# Mutating a minibinder against a bacterial GCN5-related N-acetyltransferase

## The starting design

The starting design was an 83-residue minibinder that laid its first strand alongside a strand of its target, a bacterial GCN5-related N-acetyltransferase. All structures and binding effects described here were computed, not measured.

Target: MSASDIAGLAVLYKQFWGEESSSQLMTQKFKELQNNPHYIFLSAVEGNRLVGSVQGIICEELYGECKPFLVIENLVVDRQRRRQGVGRSLIAEMEKAAIKHGCYQVLFITENHRTEAVNFYSSLGFRKDTHKGFKKQLI

Starting binder: RPIEIRRSYQLENGTEVELTVTRFRDEDGEEVLRLEVTAKLDRAQAIEIAQAAAEESNARFNEDSVSVSSGSGESHVRVSIRR

Structure prediction before any mutation:
Amino acid sequence: MSASDIAGLAVLYKQFWGEESSSQLMTQKFKELQNNPHYIFLSAVEGNRLVGSVQGIICEELYGECKPFLVIENLVVDRQRRRQGVGRSLIAEMEKAAIKHGCYQVLFITENHRTEAVNFYSSLGFRKDTHKGFKKQLI
Amino acid sequence: RPIEIRRSYQLENGTEVELTVTRFRDEDGEEVLRLEVTAKLDRAQAIEIAQAAAEESNARFNEDSVSVSSGSGESHVRVSIRR
């Protein structure tokens, strides 16, 4: 991902979440975060068009051998490019980056009723019935 | 129309690097892994980044598959690996 992708990313987020994003604030934040080795931003591009994105956050751990783990956030794929391997390619490259950073596992949380998302991650080897994710809104 | 996966990051000295990973089948049906590095680095440094990216993908780096263009302190390295 580069700063030139941010406008297209805001469009994909609106397509998926239905809410507007501030491209100005996102650009400022991206420039800050891209210098942090714990943040990994991937873009999927077809020609000159952004067709997908994923964010990874490397979390340090103060337990056992102190091996880090990666949290996946904001996986989005253009509606017209779904089921063409874009999401699979994004996750595969994120997993390689996680392994390079010494991560021992990858985590994410999705809503239980999102059957398509659940099936997608299951097809990639994520176990769906071993853990529960809890989310609490603070504002 | 192959899908390119792009990652941009900074080295500790502030140099920006763009890494692009593309997987596709050529006209003969062979799987190709293409790695592209763009950075304001000399040729040798840019090749080292491409080599590390190939190793991350469990691909054997072969210098015969390397194409490099350089100018004004910027290098573009492309590596194409066939199976």

Backbone hydrogen bonds joined binder Glu4 to target Val45, binder Arg6 to target Met1 and Ser43, and binder Ser8 to target Met1. Binder Ile3 and Ile5 rested on a largely hydrophobic surface between the target's strand and a neighbouring helix. Along that helix, target Glu93 and Lys100 formed salt bridges with binder Arg23 and Glu56, respectively.

Each round mutated the current lead, meaning the best design so far.

## Round 1: E4Y + E56D

With E4Y + E56D, predicted binding was far weaker than for the starting design. Binder Glu4 had paired with target Val45, and binder Glu56 had reached target Lys100. The variant could not be placed reliably, so the fate of those contacts was unknown.

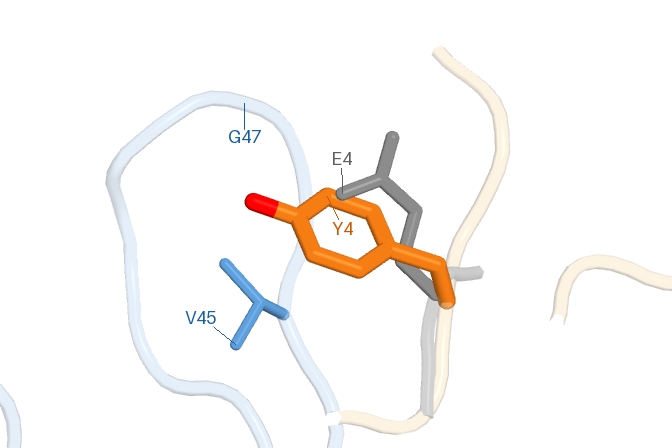
E4Y near target Val45 and Gly47, with the old side chain gray, the new one orange and target residues blue. The close-ups each come from a single predicted structure, whose polar contacts are dashed; the description keeps to bonds found in a majority of the models.

## Round 2: E4N + E56L

E4N + E56L was also predicted to bind far worse. Both mutations removed a negative charge, including the partner of target Lys100, but without a dependable pose neither could be singled out.

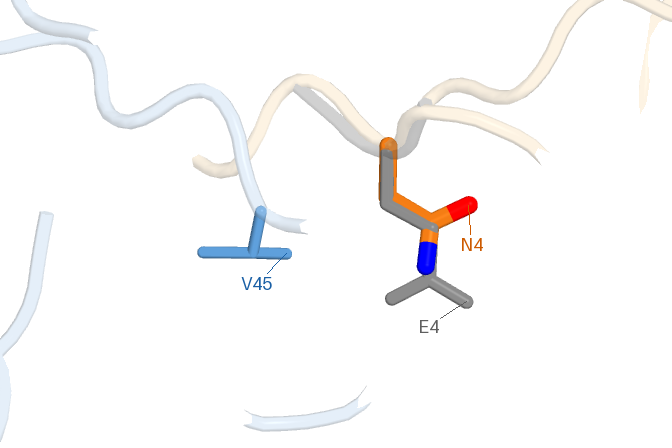
E4N beside target Val45.

## Round 3: E4L + R6K

Predicted binding was much weaker after E4L + R6K. Both binder positions had hydrogen-bonded to the target backbone, and no convincing arrangement replaced the original one. Replacement of Glu4 was common to every round so far, which cast suspicion on it.

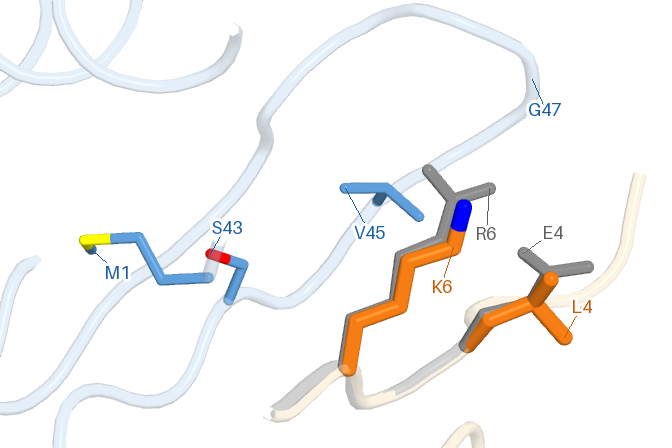
E4L and R6K with target Met1, Ser43, Val45 and Gly47.

## Round 4: R7W + S57K

The R7W + S57K variant was predicted to bind much worse, and its placement was uncertain. Binder Arg7 had lain against target Ile40 and Leu42, while binder Ser57 had grazed target Lys96. Tryptophan may have been too bulky, or the new lysine may have been repelled by Lys96.

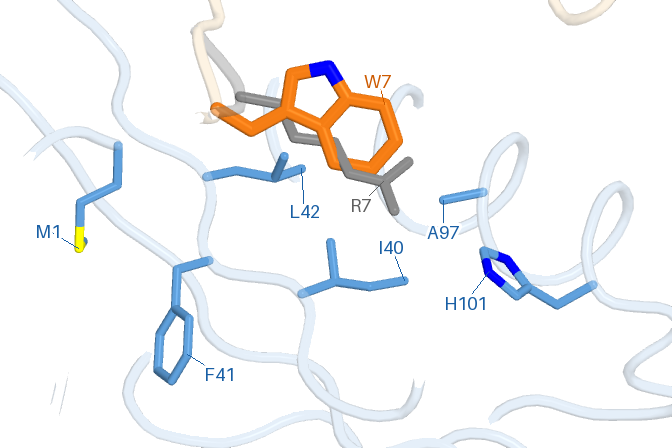
R7W with target Met1, Ile40, Phe41, Leu42, Ala97 and His101.

## Round 5: I3L + R7N

I3L + R7N gave stronger predicted binding and became the current lead. Binder Leu3, in the loop before the first strand, kept isoleucine's contacts with target Ala44, Glu46 and Val86. Binder Asn7 still met target Leu42 but no longer reached Ile40. Leucine's shape may have fitted better, or a small neutral residue may have suited the hydrophobic neighbours of position 7.

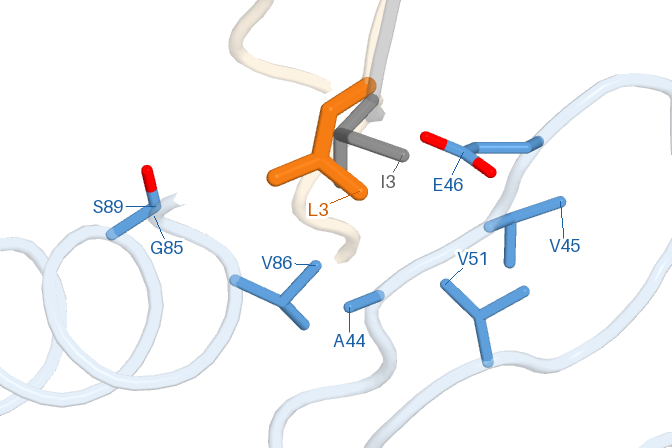
I3L among target Ala44, Val45, Glu46, Val51, Gly85, Val86 and Ser89.

## Round 6: R1L + N7K

Against the new lead, R1L + N7K was predicted to bind worse. Binder residue 1 still only brushed target Glu46 and Gly47, and binder Lys7 kept the contact with target Leu42. These contacts did not explain the loss, though restoring a positive charge beside a hydrophobic patch may have been costly.

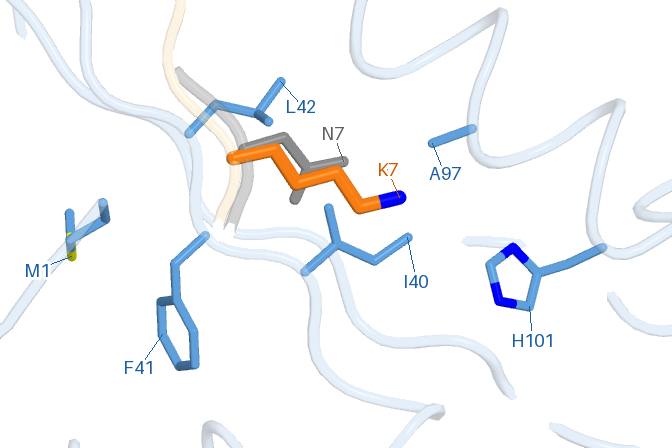
N7K with target Met1, Ile40, Phe41, Leu42, Ala97 and His101.

## Round 7: E4Y + R6I

E4Y + R6I made predicted binding far weaker. In the lead, both positions paired with the target backbone, and binder Arg6 also leaned on target Val45. Tyrosine and isoleucine generally suit strands, yet that tendency was not enough to give a trustworthy pose.

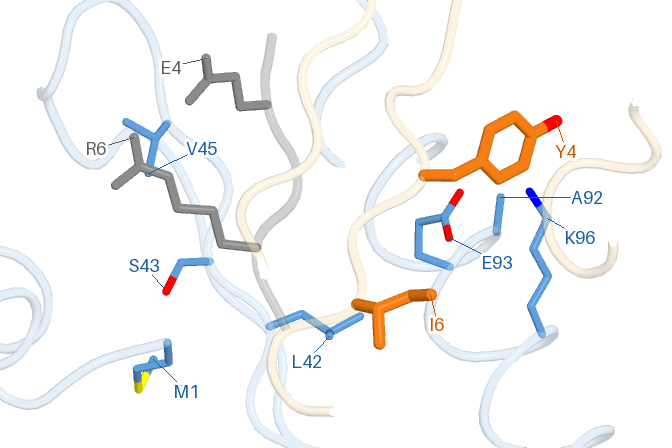
E4Y and R6I laid onto the earlier design's pose, with target Met1, Leu42, Ser43, Val45, Ala92, Glu93 and Lys96.

## Round 8: P2F + E4D

P2F + E4D was predicted to bind far worse. Binder Asp4 kept the backbone hydrogen bond to target Val45, and binder Phe2, like the proline, only skimmed the target, so the contacts offered no explanation. If position 4 was responsible, negative charge alone could not substitute for glutamate; aspartate's poorer fit to strand geometry was one possible reason.

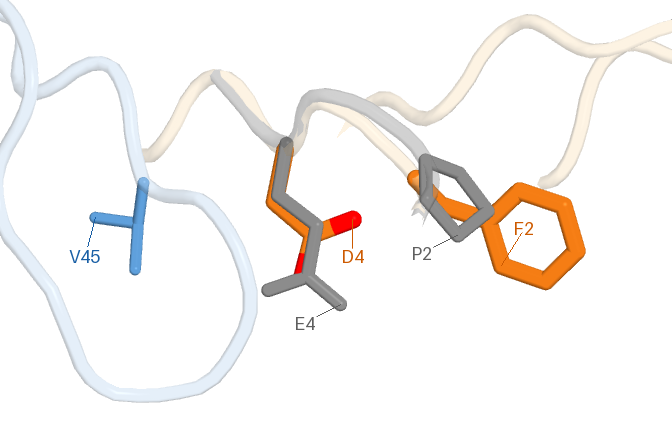
P2F and E4D with target Val45.

## Round 9: R1S + A52E

Predicted binding was stronger with R1S + A52E, and both mutations joined the current lead. Binder Ser1 stayed in glancing contact with target Glu46 and Gly47. On the binder's helix, Ala52 had made no steady contact, whereas Glu52 just reached target Lys100. Charge attraction there may have helped, although neither mutation was tested alone.

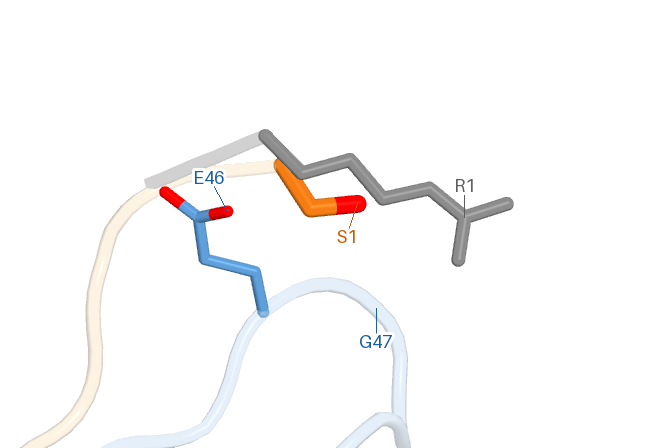
R1S near target Glu46 and Gly47.

## Round 10: S8D + S57G

S8D + S57G weakened predicted binding. Binder Ser8 had hydrogen-bonded to the backbone of target Met1, and binder Ser57 to target Lys96; their replacements made only faint contact. Elsewhere, binder Tyr9 gained a hydrogen bond to target Lys100 and binder Arg23 regained its salt bridge with target Glu93, apparently without making up for the lost hydroxyl groups.

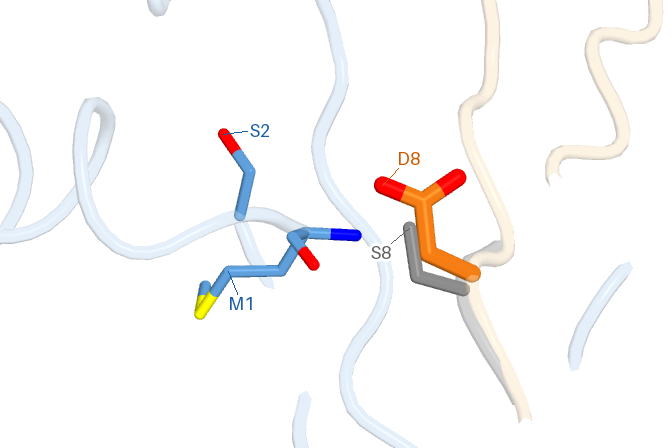
S8D beside target Met1 and Ser2.

## Round 11: Q10E + V21A

The Q10E + V21A variant was predicted to bind much worse. Binder Glu10 lay against target Asn35 as glutamine had, but on the binder's second strand Ala21 scarcely reached target Glu93, which valine had packed against. The lost packing, the added charge or both could have been responsible.

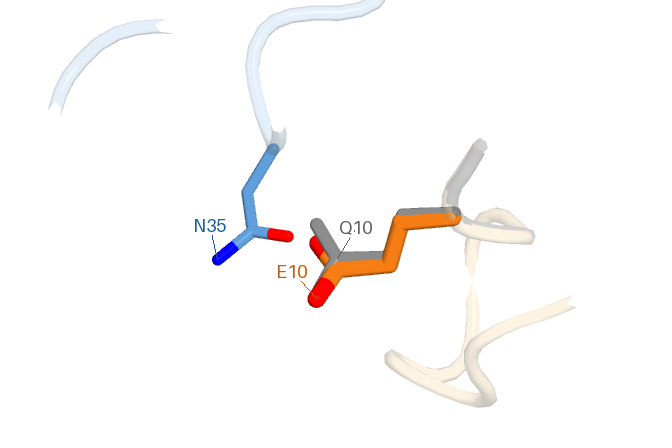
Q10E beside target Asn35.

## Round 12: I5L + R6V

Predicted binding was weaker with I5L + R6V. Binder Leu5 retained target Ala44, Ser89, Leu90 and Glu93 but lost Leu42. Binder Val6 preserved the backbone hydrogen bonds but gave up the packing against target Val45. This suggested that side-chain fit mattered even where the strands stayed paired.

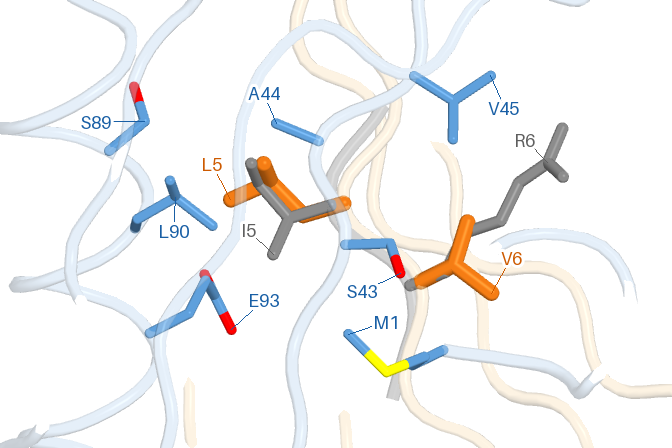
I5L and R6V with target Met1, Ser43, Ala44, Val45, Ser89, Leu90 and Glu93.

## Round 13: E16P + E56L

E16P + E56L was predicted to bind better and became the current lead. Binder Pro16 lost glutamate's marginal contact with target Gln34 and Asn35. Binder Leu56 traded the salt bridge with target Lys100 for packing against Lys96 and Ile99, while binder Glu52 settled against Lys100.

A lysine has a hydrocarbon stem, so target Lys96 and Ile99 plausibly offered leucine a nonpolar surface. E56L had also appeared in round 2, where the loss may therefore have come from E4N or from the different background, which lacked Glu52.

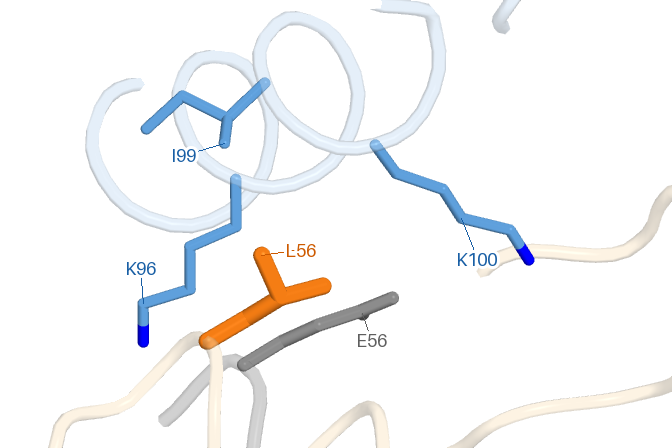
E56L with target Lys96, Ile99 and Lys100.

## Round 14: R6K + Q10R

R6K + Q10R left predicted binding essentially unchanged, and the lead stood. Binder Lys6 kept the backbone bonds and the packing against target Val45, while binder Arg10, like glutamine, hydrogen-bonded to target Asn35. Tolerance of Lys6 here pointed toward E4L as the likelier problem in round 3.

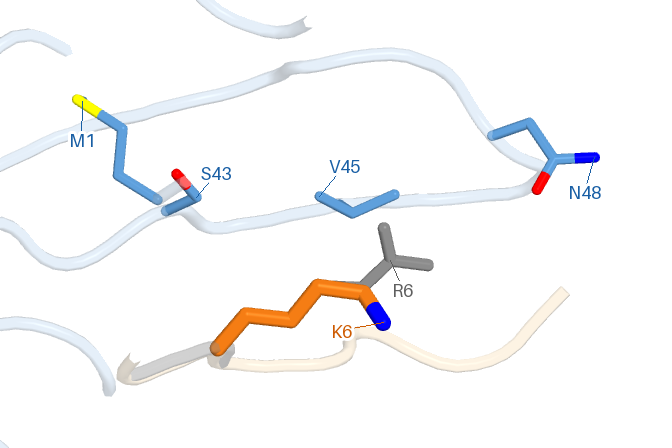
R6K with target Met1, Ser43, Val45 and Asn48.

## Round 15: L3K + S8F

Far weaker predicted binding followed L3K + S8F, and no reliable pose emerged. Lysine introduced a charge where binder Leu3 had met target Ala44 and Val86, and phenylalanine removed the hydroxyl that had bonded to target Met1. Either could have disrupted the interface.

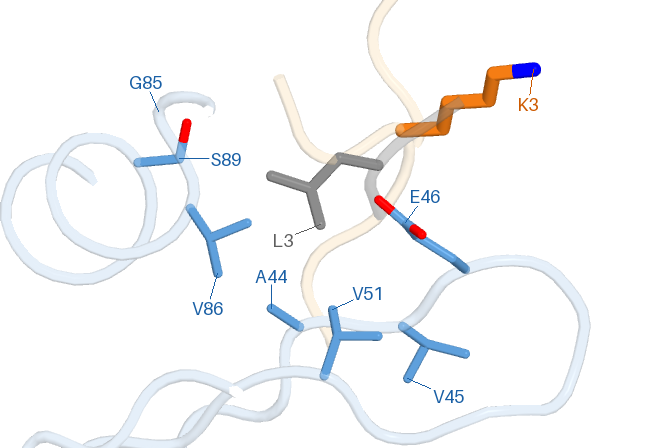
L3K among target Ala44, Val45, Glu46, Val51, Gly85, Val86 and Ser89.

## Round 16: I5K + L56E

I5K + L56E was predicted to bind far worse, with no clear placement on the target. Binder Glu56 had been compatible with earlier leads, so the likelier cause was a charged residue at binder position 5, where isoleucine had nestled against target Leu42, Ala44 and Leu90.

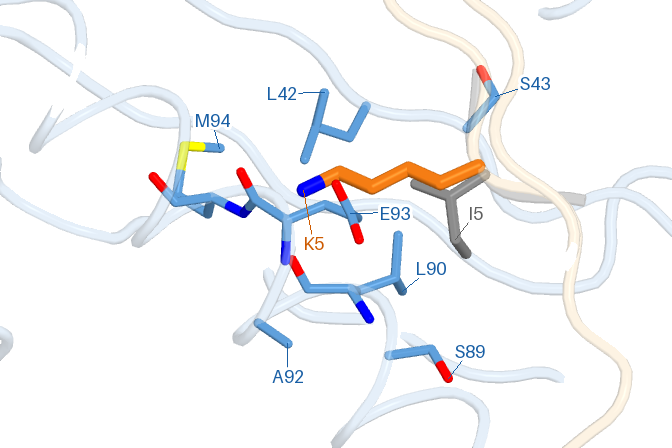
I5K laid onto the earlier design's pose, with target Leu42, Ser43, Ser89, Leu90, Ala92, Glu93 and Met94.

## Round 17: R6K + S57N

With R6K + S57N, predicted binding was about the same, and neither mutation was kept. Binder Lys6 again reproduced arginine's contacts. Binder Asn57 preserved the hydrogen bond to target Lys96 and added packing against it, to no evident benefit.

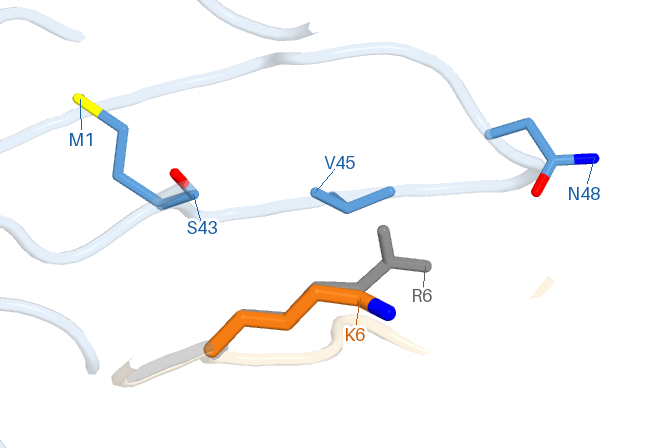
R6K near target Met1, Ser43, Val45 and Asn48.

## Round 18: S1V + I5L

S1V + I5L was predicted to bind worse. Binder Val1 made closer contact with target Glu46, but binder Leu5 again lost target Leu42. The repetition suggested that isoleucine's branching fitted this site better than leucine's.

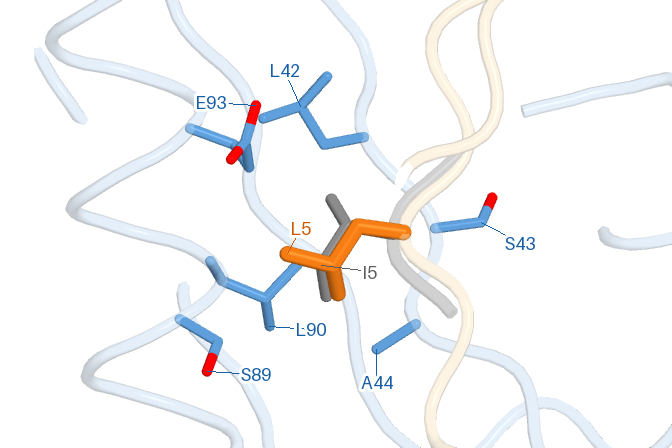
I5L among target Leu42, Ser43, Ala44, Ser89, Leu90 and Glu93.

## Round 19: R6S + L56D

Predicted binding was weaker after R6S + L56D. Binder Ser6 held the backbone bonds but no longer packed against target Val45. Binder Asp56 exchanged contact with target Lys96 and Ile99 for a salt bridge to Lys100, and binder Glu52 lost its packing on that lysine. The new charge pair apparently did not repay these losses.

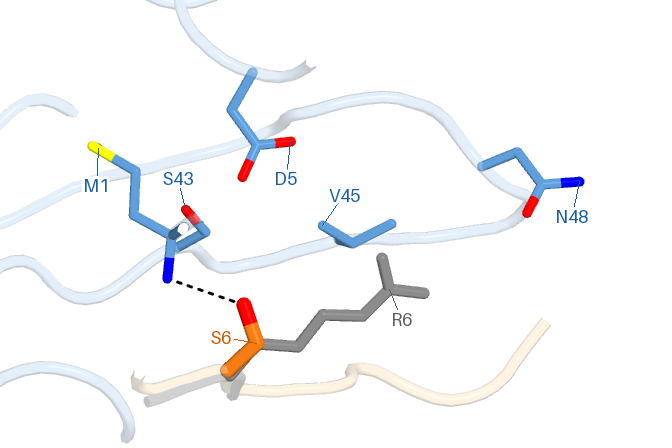
R6S with target Met1, Asp5, Ser43, Val45 and Asn48.

## The final design

The best design overall came from round 13 and carried R1S + I3L + R7N + E16P + A52E + E56L. It was predicted to bind far better than the start, with a confidently modelled interface.

Final binder: SPLEIRNSYQLENGTPVELTVTRFRDEDGEEVLRLEVTAKLDRAQAIEIAQEAAELSNARFNEDSVSVSSGSGESHVRVSIRR

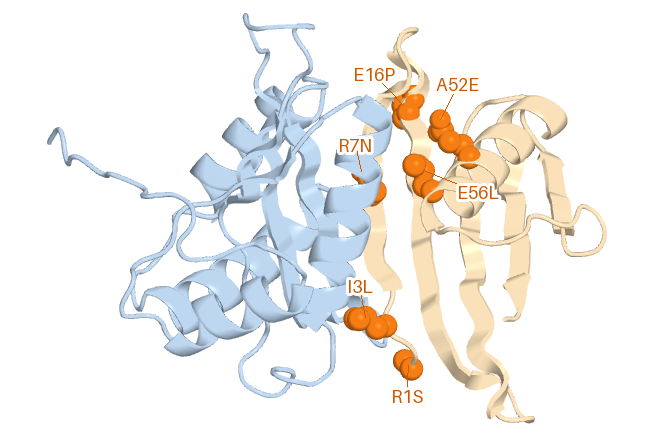
The whole final complex, with the target pale blue, the binder pale orange and side chains that differ from the start as orange spheres.

## What this target wants from a binder

Because mutations came in pairs, preferences at single positions remained inferences. The predictions favored a binder strand paired with the target backbone through positions 4 and 6, supported by hydrophobic Leu3 near target Val86 and Ile5 reaching target Leu42. They favored glutamate at binder position 4, although its contacts did not reveal why, and a long arginine or lysine at position 6 to cover target Val45. Further along the strand, the best design had a small, neutral Asn7, a Ser8 bonded to target Met1 and a Gln10 bonded to target Asn35, a role arginine could also fill.

Against the target's helix, the favored arrangement put binder Val21 on target Glu93 and binder Leu56 on target Lys96 and Ile99. Binder Glu52 formed a salt bridge with target Lys100, and serine or asparagine at binder position 57 hydrogen-bonded to target Lys96.

The predictions disfavored binder variants that replaced Glu4 or Ser8, put lysine at position 3 or 5, or swapped Ile5 for leucine. The same held for those with shorter side chains at 6 or 21, tryptophan or lysine at 7, or aspartate at 56.